The target is an immunoglobulin domain-containing protein from Alistipes sp.

Target sequence: MKKFYAFVLAIGFLTIGALEANGSATVGSPSPPEFVRKPTNLTVKEGQKAVWTFEISGNPVPSVSVLKNGDPIDISDRFELLYKYPLVTFRIIVVYPEDEGDYTFVLTNAAGTASQTVKLTVEKL

Starting nanobody, numbered sequentially along the chain: QVKLQESGGGLVQPGESLTLSCAVSVRGFEDYELGWYRQAPGKQREMVASISTDGSTKYLDSVKGRFTVSRDNTKNTVKLQMNSLKPEDTAIYYCNAFYFSEDETSDYWGQGTQVTVSS

Predicted structure:
């Protein structure tokens, strides 16, 4: 399977698909990930939920990962990532004061990477 | 104007059962994810059970097989059947009603009901 390179037009030839196509998941011309509708900063009270819903694009369909203050988050606990292309929902099902910080959503596919950072502010009870 | 009212808490012996109920005064109740959370003294709040709009359920591992969440969209209620209660289930139990869409998020909580399982 060959990886697309960033540019698809060159001297006398056009890069199509994944340039010899990288499998059944790729349809049409590659495109880097983009945030079509961006997440925004939140302020929530301790003990409530925090929810970000945003819309993305990209070909192949991007993968999504989440960082807190630059570090990966364990999605298996209080943090849920619900991803049904093109919609992404990330939520904290019950917010603690230590959840305050910067959350970075990173989109990645064979054509590139994009990211957005939002702040969660937690009001202590 | 949205109210969540829990009921059914109390003091029980280990191994006994309780049914918690929550009445939710909201339009479009059927579009809400509903859940039960609990908080014991000195502990952080944790999700116990949830039930989605399509009836799918999730449970805290320590309550699986003992607790059952259900919803009645005609009465706007969510219930938690708690069987085989243990002292570690002692906590204040909170009802939660949650809605989100591309345009809005609503997150409503009840005042809580005490469940005490004697040690």
């Amino acid at each position: 399977m060959k990886k697309f390179y960033a540019f698809v037009l060159a001297i006398g030839f056009l890069t199509i698909g994944a340039l010899e196509a990288n499998g059944s998941a790729t349809v049409g011309s590659p495109s880097p990930p983009e945030f079509v509708r961006k997440p925004t900063n939140l302020t929530v009270k301790e003990g409530q939920k925090a929810v970000w819903t945003f819309e993305i694009s990209g070909n192949p369909v991007p993968s999504v990962s989440v960082l807190k203050n630059g570090d990966p988050i364990d999605i298996s606990d209080r943090f849920e990532l619900l991803y049904k292309y093109p919609l992404v929902t990330f939520r904290i099902i019950v917010v603690y004061p230590e959840d305050e910080g910067d959350y970075t959503f990173v989109l990645t596919n064979a054509a590139g990477t994009a990211s957005q950072t939002v702040k969660l502010t937690v009001e202590k009870l | 104007q949205v109210k969540l009212q829990e009921s059914g808490g109390g003091l029980v012996q280990p191994g006994e059962s309780l049914t918690l109920s929550c009445a939710v005064s909201v339009r479009g109740f059927e579009d809400y994810e509903l859940g039960w959370y609990r908080q014991a003294p000195g502990k952080q709040r944790e999700m116990v059970a949830s039930i989605s709009t399509d009836g799918s359920t999730k449970y805290l591992d320590s309550v699986k097989g003992r607790f059952t969440v259900s919803r009645d969209n005609t009465k706007n209620t969510v219930k938690l059947q708690m069987n085989s209660l243990k002292p570690e289930d002692t906590a204040i139990y909170y009802c939660n009603a949650f809605y989100f869409s591309e345009d809005e998020t609503s997150d409503y909580w009840g005042q809580g009901t005490q469940v005490t399982v004697s040690s």

All structures and binding changes here are computed predictions, unconfirmed by measurement.

## Mutant 1

Is the binder mutation D107Q affinity-enhancing, affinity-reducing or affinity-neutral?

It is predicted to be affinity-reducing. In the binder's CDR3, D107 lies against target K49 and hydrogen-bonds to its backbone. Glutamine does both too, so the contacts alone do not explain the loss. Removing a negative charge beside the lysine is a plausible cause. The starting design remains the parent sequence, the one on which the next mutant is built.

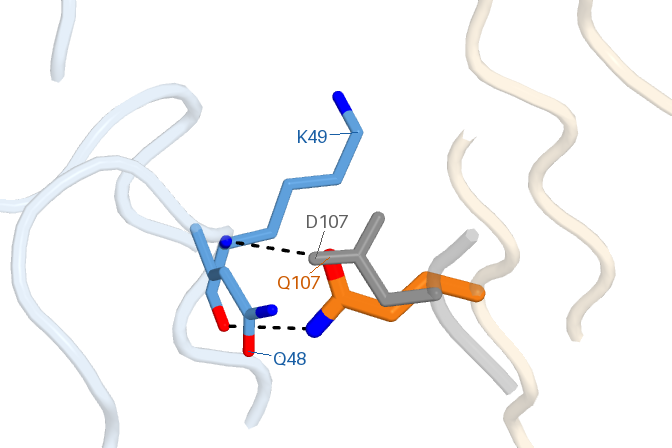
D107Q beside target Q48 and K49, with the old side chain gray, the new one orange and target residues blue. Each close-up shows one of several predicted models, with close polar atoms joined by dashes; the text follows the consensus of the predictions, so the two can differ.

## Mutant 2

How does N96W rate as a modification to binding?

It is predicted to be very harmful. Binder N96, in CDR3, only grazes target K49, and with tryptophan there the model finds no reliable bound arrangement. The large indole ring may need more room than this position offers.

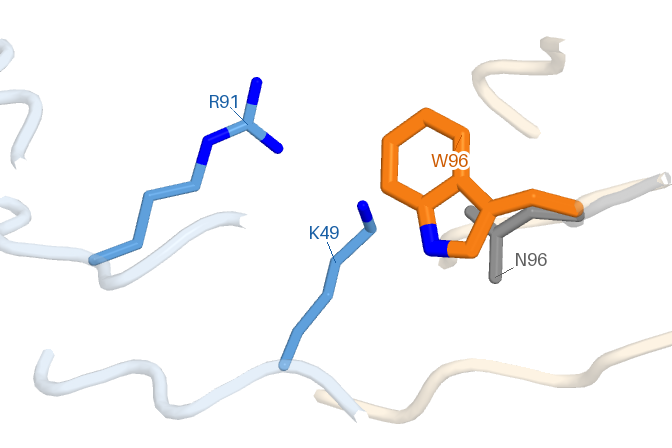
N96W overlaid on the parent pose, near target K49 and R91.

## Mutant 3

Would F98I tighten or loosen the grip on the target?

It is expected to loosen it greatly. The ring of CDR3 residue F98 rests against target K49 and V51, whereas the mutant cannot be placed with confidence. Isoleucine is also hydrophobic, so the trouble may be its shape, which branches right next to the backbone.

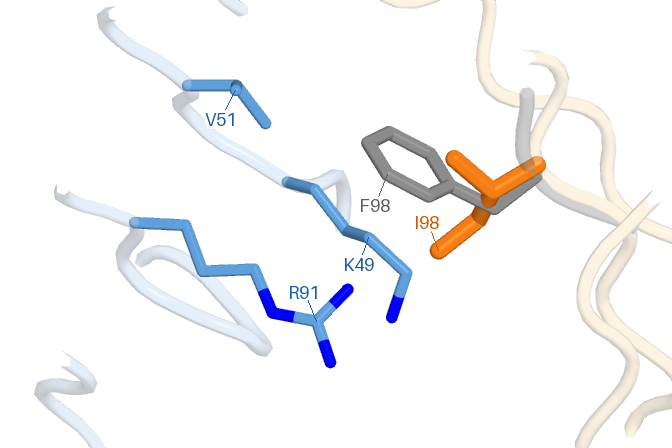
F98I overlaid on the parent pose, near target K49, V51 and R91.

## Mutant 4

How would you describe the impact of F100S/E102P on binding?

Positive, according to the prediction. In CDR3, position 100 trades packing against target T89 for a hydrogen bond to target T53. Proline at 102 gives up glutamate's salt bridge to target R37, but hydrogen-bonds to that arginine through its backbone and packs against target T53 as well as R37 and L87. Binder D103 takes over the salt bridge.

Proline may also steady the loop, though this mutant cannot separate the two mutations' contributions. F100S/E102P becomes the parent sequence.

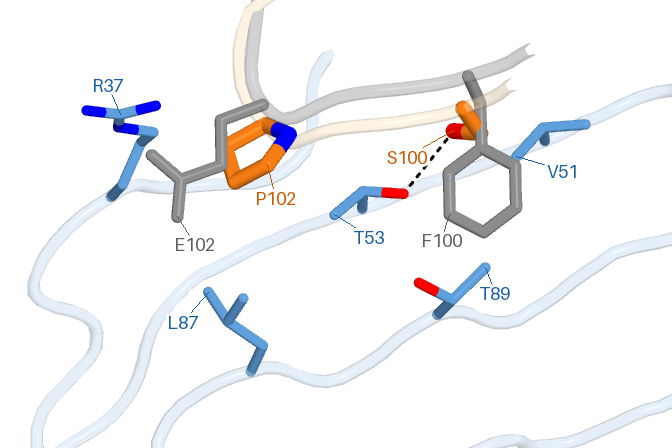
F100S/E102P with target R37, V51, T53, L87 and T89.

## Mutant 5

Is S100A/D103F likely to be harmful to binding?

No, it is predicted to be about neutral. The binder loses the S100 hydrogen bond to target T53 and the D103 salt bridge to target R37. In a shifted pose, A100 merely brushes target F4 and V51, and F103 brushes R37. Neither polar contact therefore seems indispensable, but the parent sequence is kept.

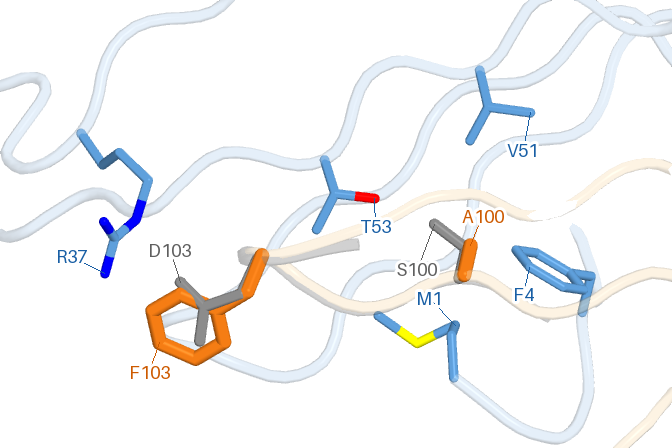
S100A/D103F with target M1, F4, R37, V51 and T53.

## Mutant 6

Would swapping the parent sequence for the D107H mutant improve binding?

No, the prediction is a major setback. Aspartate's hold on target K49 gives way to a complex that cannot be modelled confidently. Histidine is bulkier and mostly uncharged, which probably makes it a poorer neighbour for lysine.

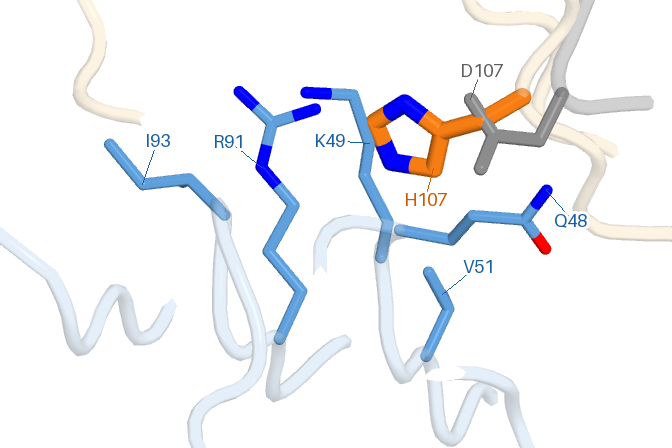
D107H overlaid on the parent pose, near target Q48, K49, V51, R91 and I93.

## Mutant 7

Does E33Q/P102N enhance affinity, reduce it or leave it unchanged?

It sharply reduces predicted affinity. Binder E33, in CDR1, forms a salt bridge with target R91, while P102 sits against target R37, T53 and L87. The mutant has no dependable pose. Glutamine removes the charge and asparagine frees the backbone from proline's restraint, and either or both could be responsible.

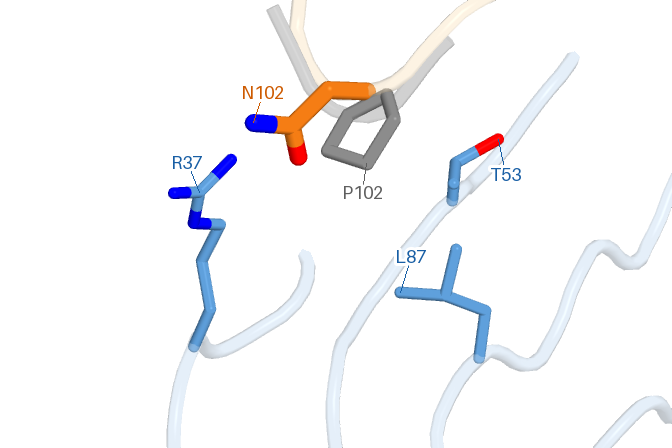
P102N overlaid on the parent pose, near target R37, T53 and L87.

## Mutant 8

How would you rate P102S/D107I as a change to the binder?

Most likely very harmful to modelled binding. No convincing complex emerges. Serine lacks the proline ring that meets target R37, T53 and L87, and isoleucine's side chain offers target K49 neither charge nor a hydrogen bond. Earlier results make D107I a suspect, but it is not isolated here.

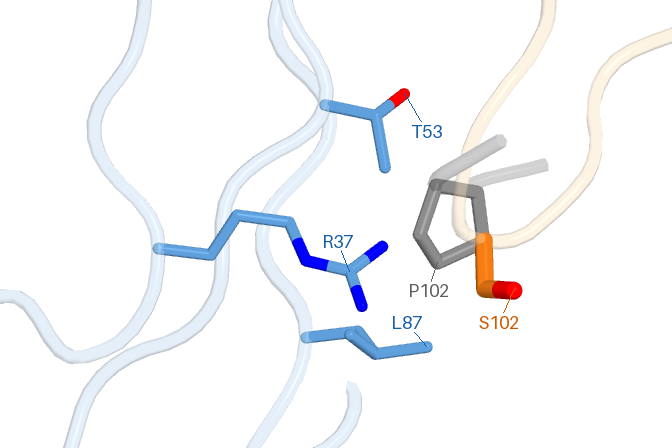
P102S overlaid on the parent pose, near target R37, T53 and L87.

## Mutant 9

Does D107Y make the grip tighter or looser?

Much looser, by computation. With tyrosine replacing the aspartate that bonds to the backbone of target K49, the binder's placement becomes uncertain. Tyrosine can hydrogen-bond, but its hydroxyl sits at the far end of a neutral ring, probably too far out to substitute.

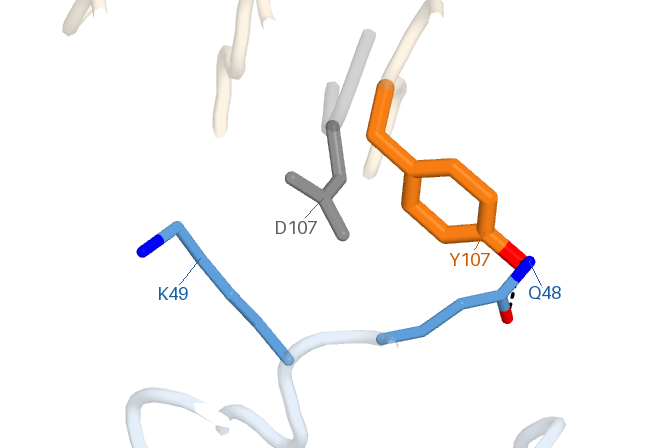
D107Y beside target Q48 and K49.

## Mutant 10

What impact does N96K/D107W have on binding?

The expected impact is strongly negative. Both binder positions border target K49 in the parent sequence, and the mutant yields no trustworthy pose. It adds a positive charge near that lysine and replaces a negative one with a large ring, so repulsion and crowding could both contribute.

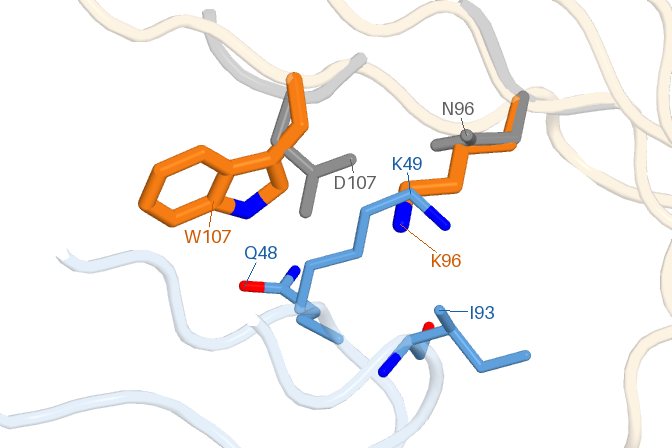
N96K/D107W overlaid on the parent pose, near target Q48, K49 and I93.

## Mutant 11

Is F98R/D107H likely to hurt binding?

Yes, it is predicted to hurt badly. Binder F98 now lies against target K49, V51 and R91, so arginine would bring a positive charge close to two others. The mutant cannot be positioned reliably, but neither can D107H alone, which leaves the arginine's own cost unknown.

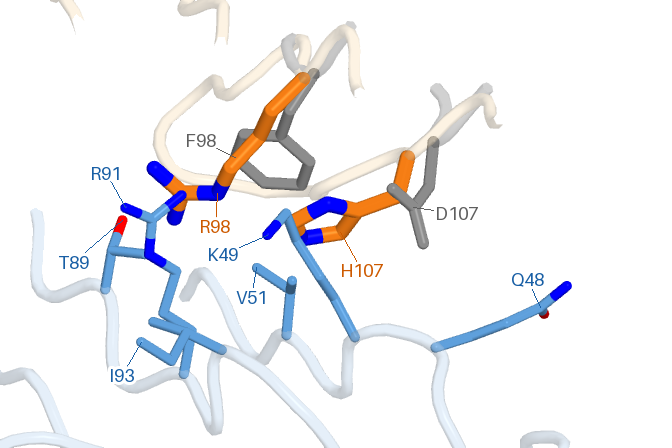
F98R/D107H overlaid on the parent pose, near target Q48, K49, V51, T89, R91 and I93.

## Mutant 12

Would N96T be an improvement on the parent sequence?

No, it is a lateral change in predicted binding. Threonine, like asparagine, only skims target K49. The pose shifts, and binder D107 exchanges its hydrogen bond to the K49 backbone for a salt bridge. Binder framework residue Y37 moves its hydrogen bond from K49 to the backbone of target I93, and its packing from target V94 to K49. These exchanges appear to cancel, and N96 stays.

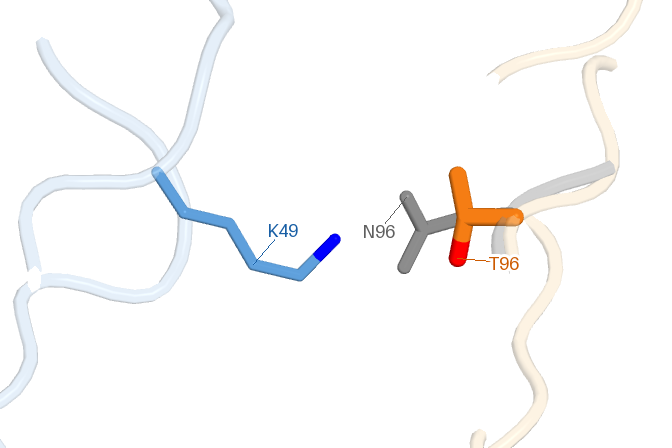
N96T beside target K49, with the old binder overlaid on the new pose.

## Mutant 13

Would you categorise Y32H/P102E as affinity-enhancing, affinity-reducing or affinity-neutral?

Affinity-neutral, in the model. Binder position 32, in CDR1, makes no lasting target contact with either residue. Glutamate at 102 keeps the backbone hydrogen bond to target R37 and the packing against L87, but no longer packs against R37 or T53 and comes near the like-charged target E55.

The contacts do not explain this tolerance. Unless Y32H compensates, it suggests that the gain in mutant 4 does not depend on proline. The parent sequence is unchanged.

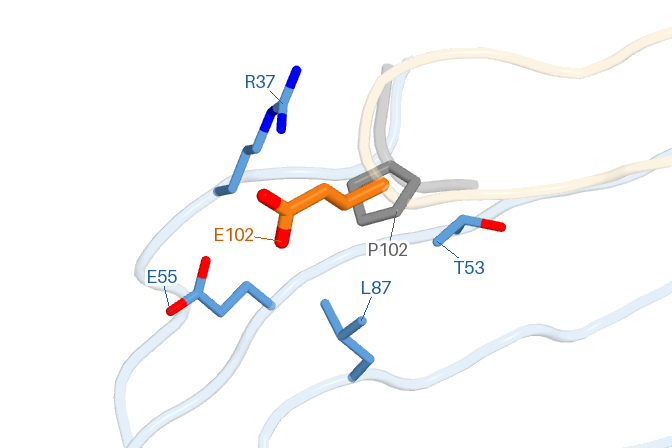
P102E with target R37, T53, E55 and L87.

## Mutant 14

What rating does D107G earn for its effect on binding?

Very harmful, the prediction says. Glycine has no side chain to take over aspartate's contacts with target K49, and no clear binding mode is found. Excess bulk thus cannot explain every loss at 107. A need for aspartate's charge and short reach fits them all.

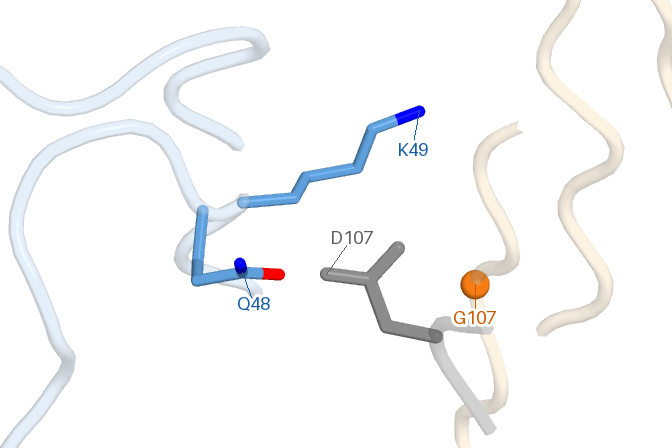
D107G beside target Q48 and K49.

## Mutant 15

Would N96F tighten or loosen the binder's hold?

It loosens the predicted hold considerably. Phenylalanine does pack against target K49, which asparagine hardly reaches, and binder Y37 gains contacts with target I93. However, the pose shifts: binder D107 loses its hydrogen bond to K49, binder W109 leaves target Q48, and binder D61 approaches the similarly charged target D77. Accommodating a ring at 96 seems to cost more than the added packing returns.

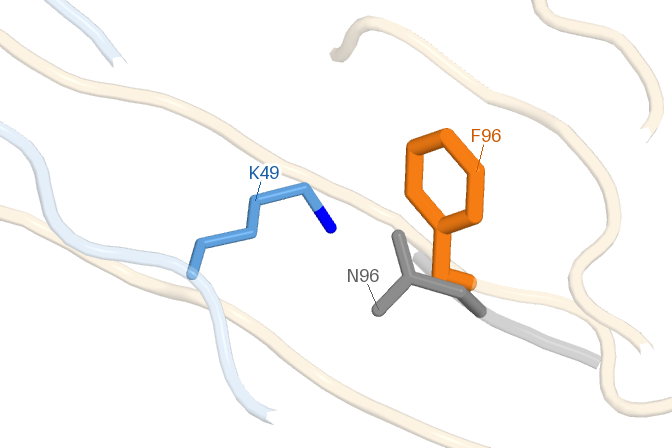
N96F beside target K49.

## Mutant 16

How would you describe the effect of F98L on binding?

The computed effect is positive. Leucine keeps phenylalanine's contacts with target K49, V51 and R91, and binder N96 now settles against K49 as well. A smaller hydrophobic side chain may let the surfaces fit more closely. Leucine also branches one carbon further out than isoleucine, as phenylalanine does, which could explain the contrast with F98I. F98L joins the parent sequence.

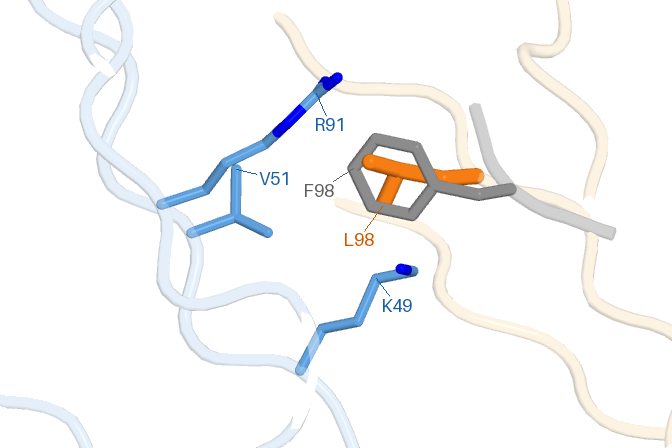
F98L with target K49, V51 and R91.

## Mutant 17

Is L98Q/S101T likely to harm binding?

Yes, it is expected to be harmful. Binder Q98 still lies against target K49 and V51 and now hydrogen-bonds to R91, but binder E33 loses its salt bridge to that arginine. Binder Y37 and D107 lose their hydrogen bonds to K49, although N96 gains one and Y37 bonds to the target I93 backbone instead.

CDR3 position 101 scarcely meets target T53 before or after, so glutamine is the likelier cause, though it is not tested alone. Neither mutation is kept.

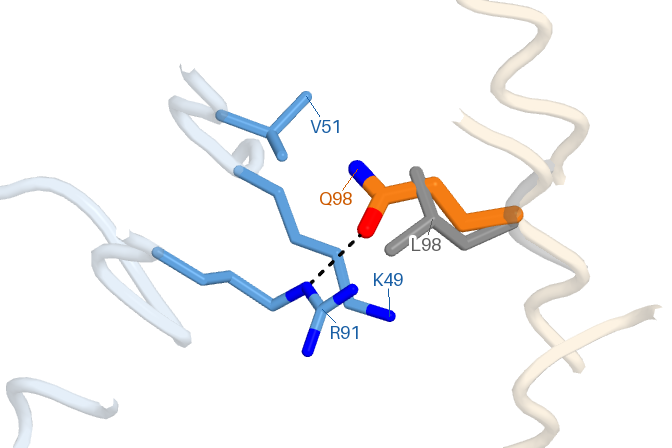
L98Q with target K49, V51 and R91.

## What this target wants

The best design carries F98L/F100S/E102P and is predicted to bind far better than the starting nanobody.

Final sequence: QVKLQESGGGLVQPGESLTLSCAVSVRGFEDYELGWYRQAPGKQREMVASISTDGSTKYLDSVKGRFTVSRDNTKNTVKLQMNSLKPEDTAIYYCNALYSSPDETSDYWGQGTQVTVSS

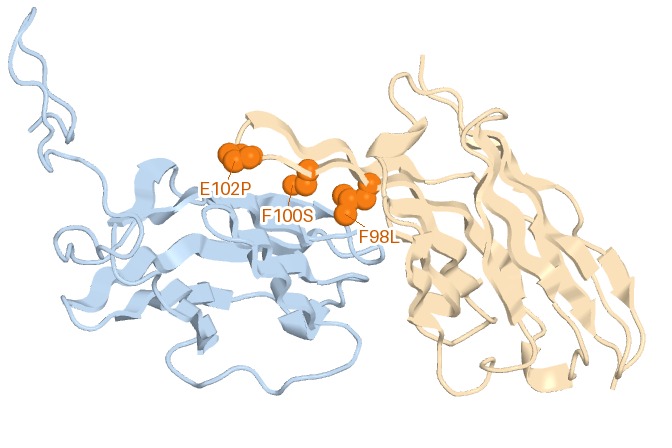
The final complex, with the target pale blue, the binder pale orange and the side chains of F98L/F100S/E102P as orange spheres.

The predictions favor acidic binder residues facing the target's basic ones: D107 at K49, E33 at R91 and, apparently less strictly, D103 at R37. Aspartate at 107 has the strongest support, since every replacement tried alone weakens modelled binding. Nearby, the predictions favor leucine at binder position 98, against target K49, V51 and R91, and a small polar residue such as asparagine or threonine at 96. The stretch from 100 to 103 is more forgiving, with serine at 100 and proline at 102 a favorable pair near target T53.

The binder's framework supplies much of the remaining interface, although no mutant tests it. Binder Y37 meets target K49 and V94, Q44 and R45 meet target Y96, M47 meets target I93, K58 pairs with target E80, and W109 covers target Q48 and K49.

The predictions disfavor replacing D107, placing an aromatic ring at 96 or using isoleucine at 98. Less certainly, because the evidence comes from double mutants, they also disfavor neutralising E33, making position 98 polar or adding positive charge near target K49.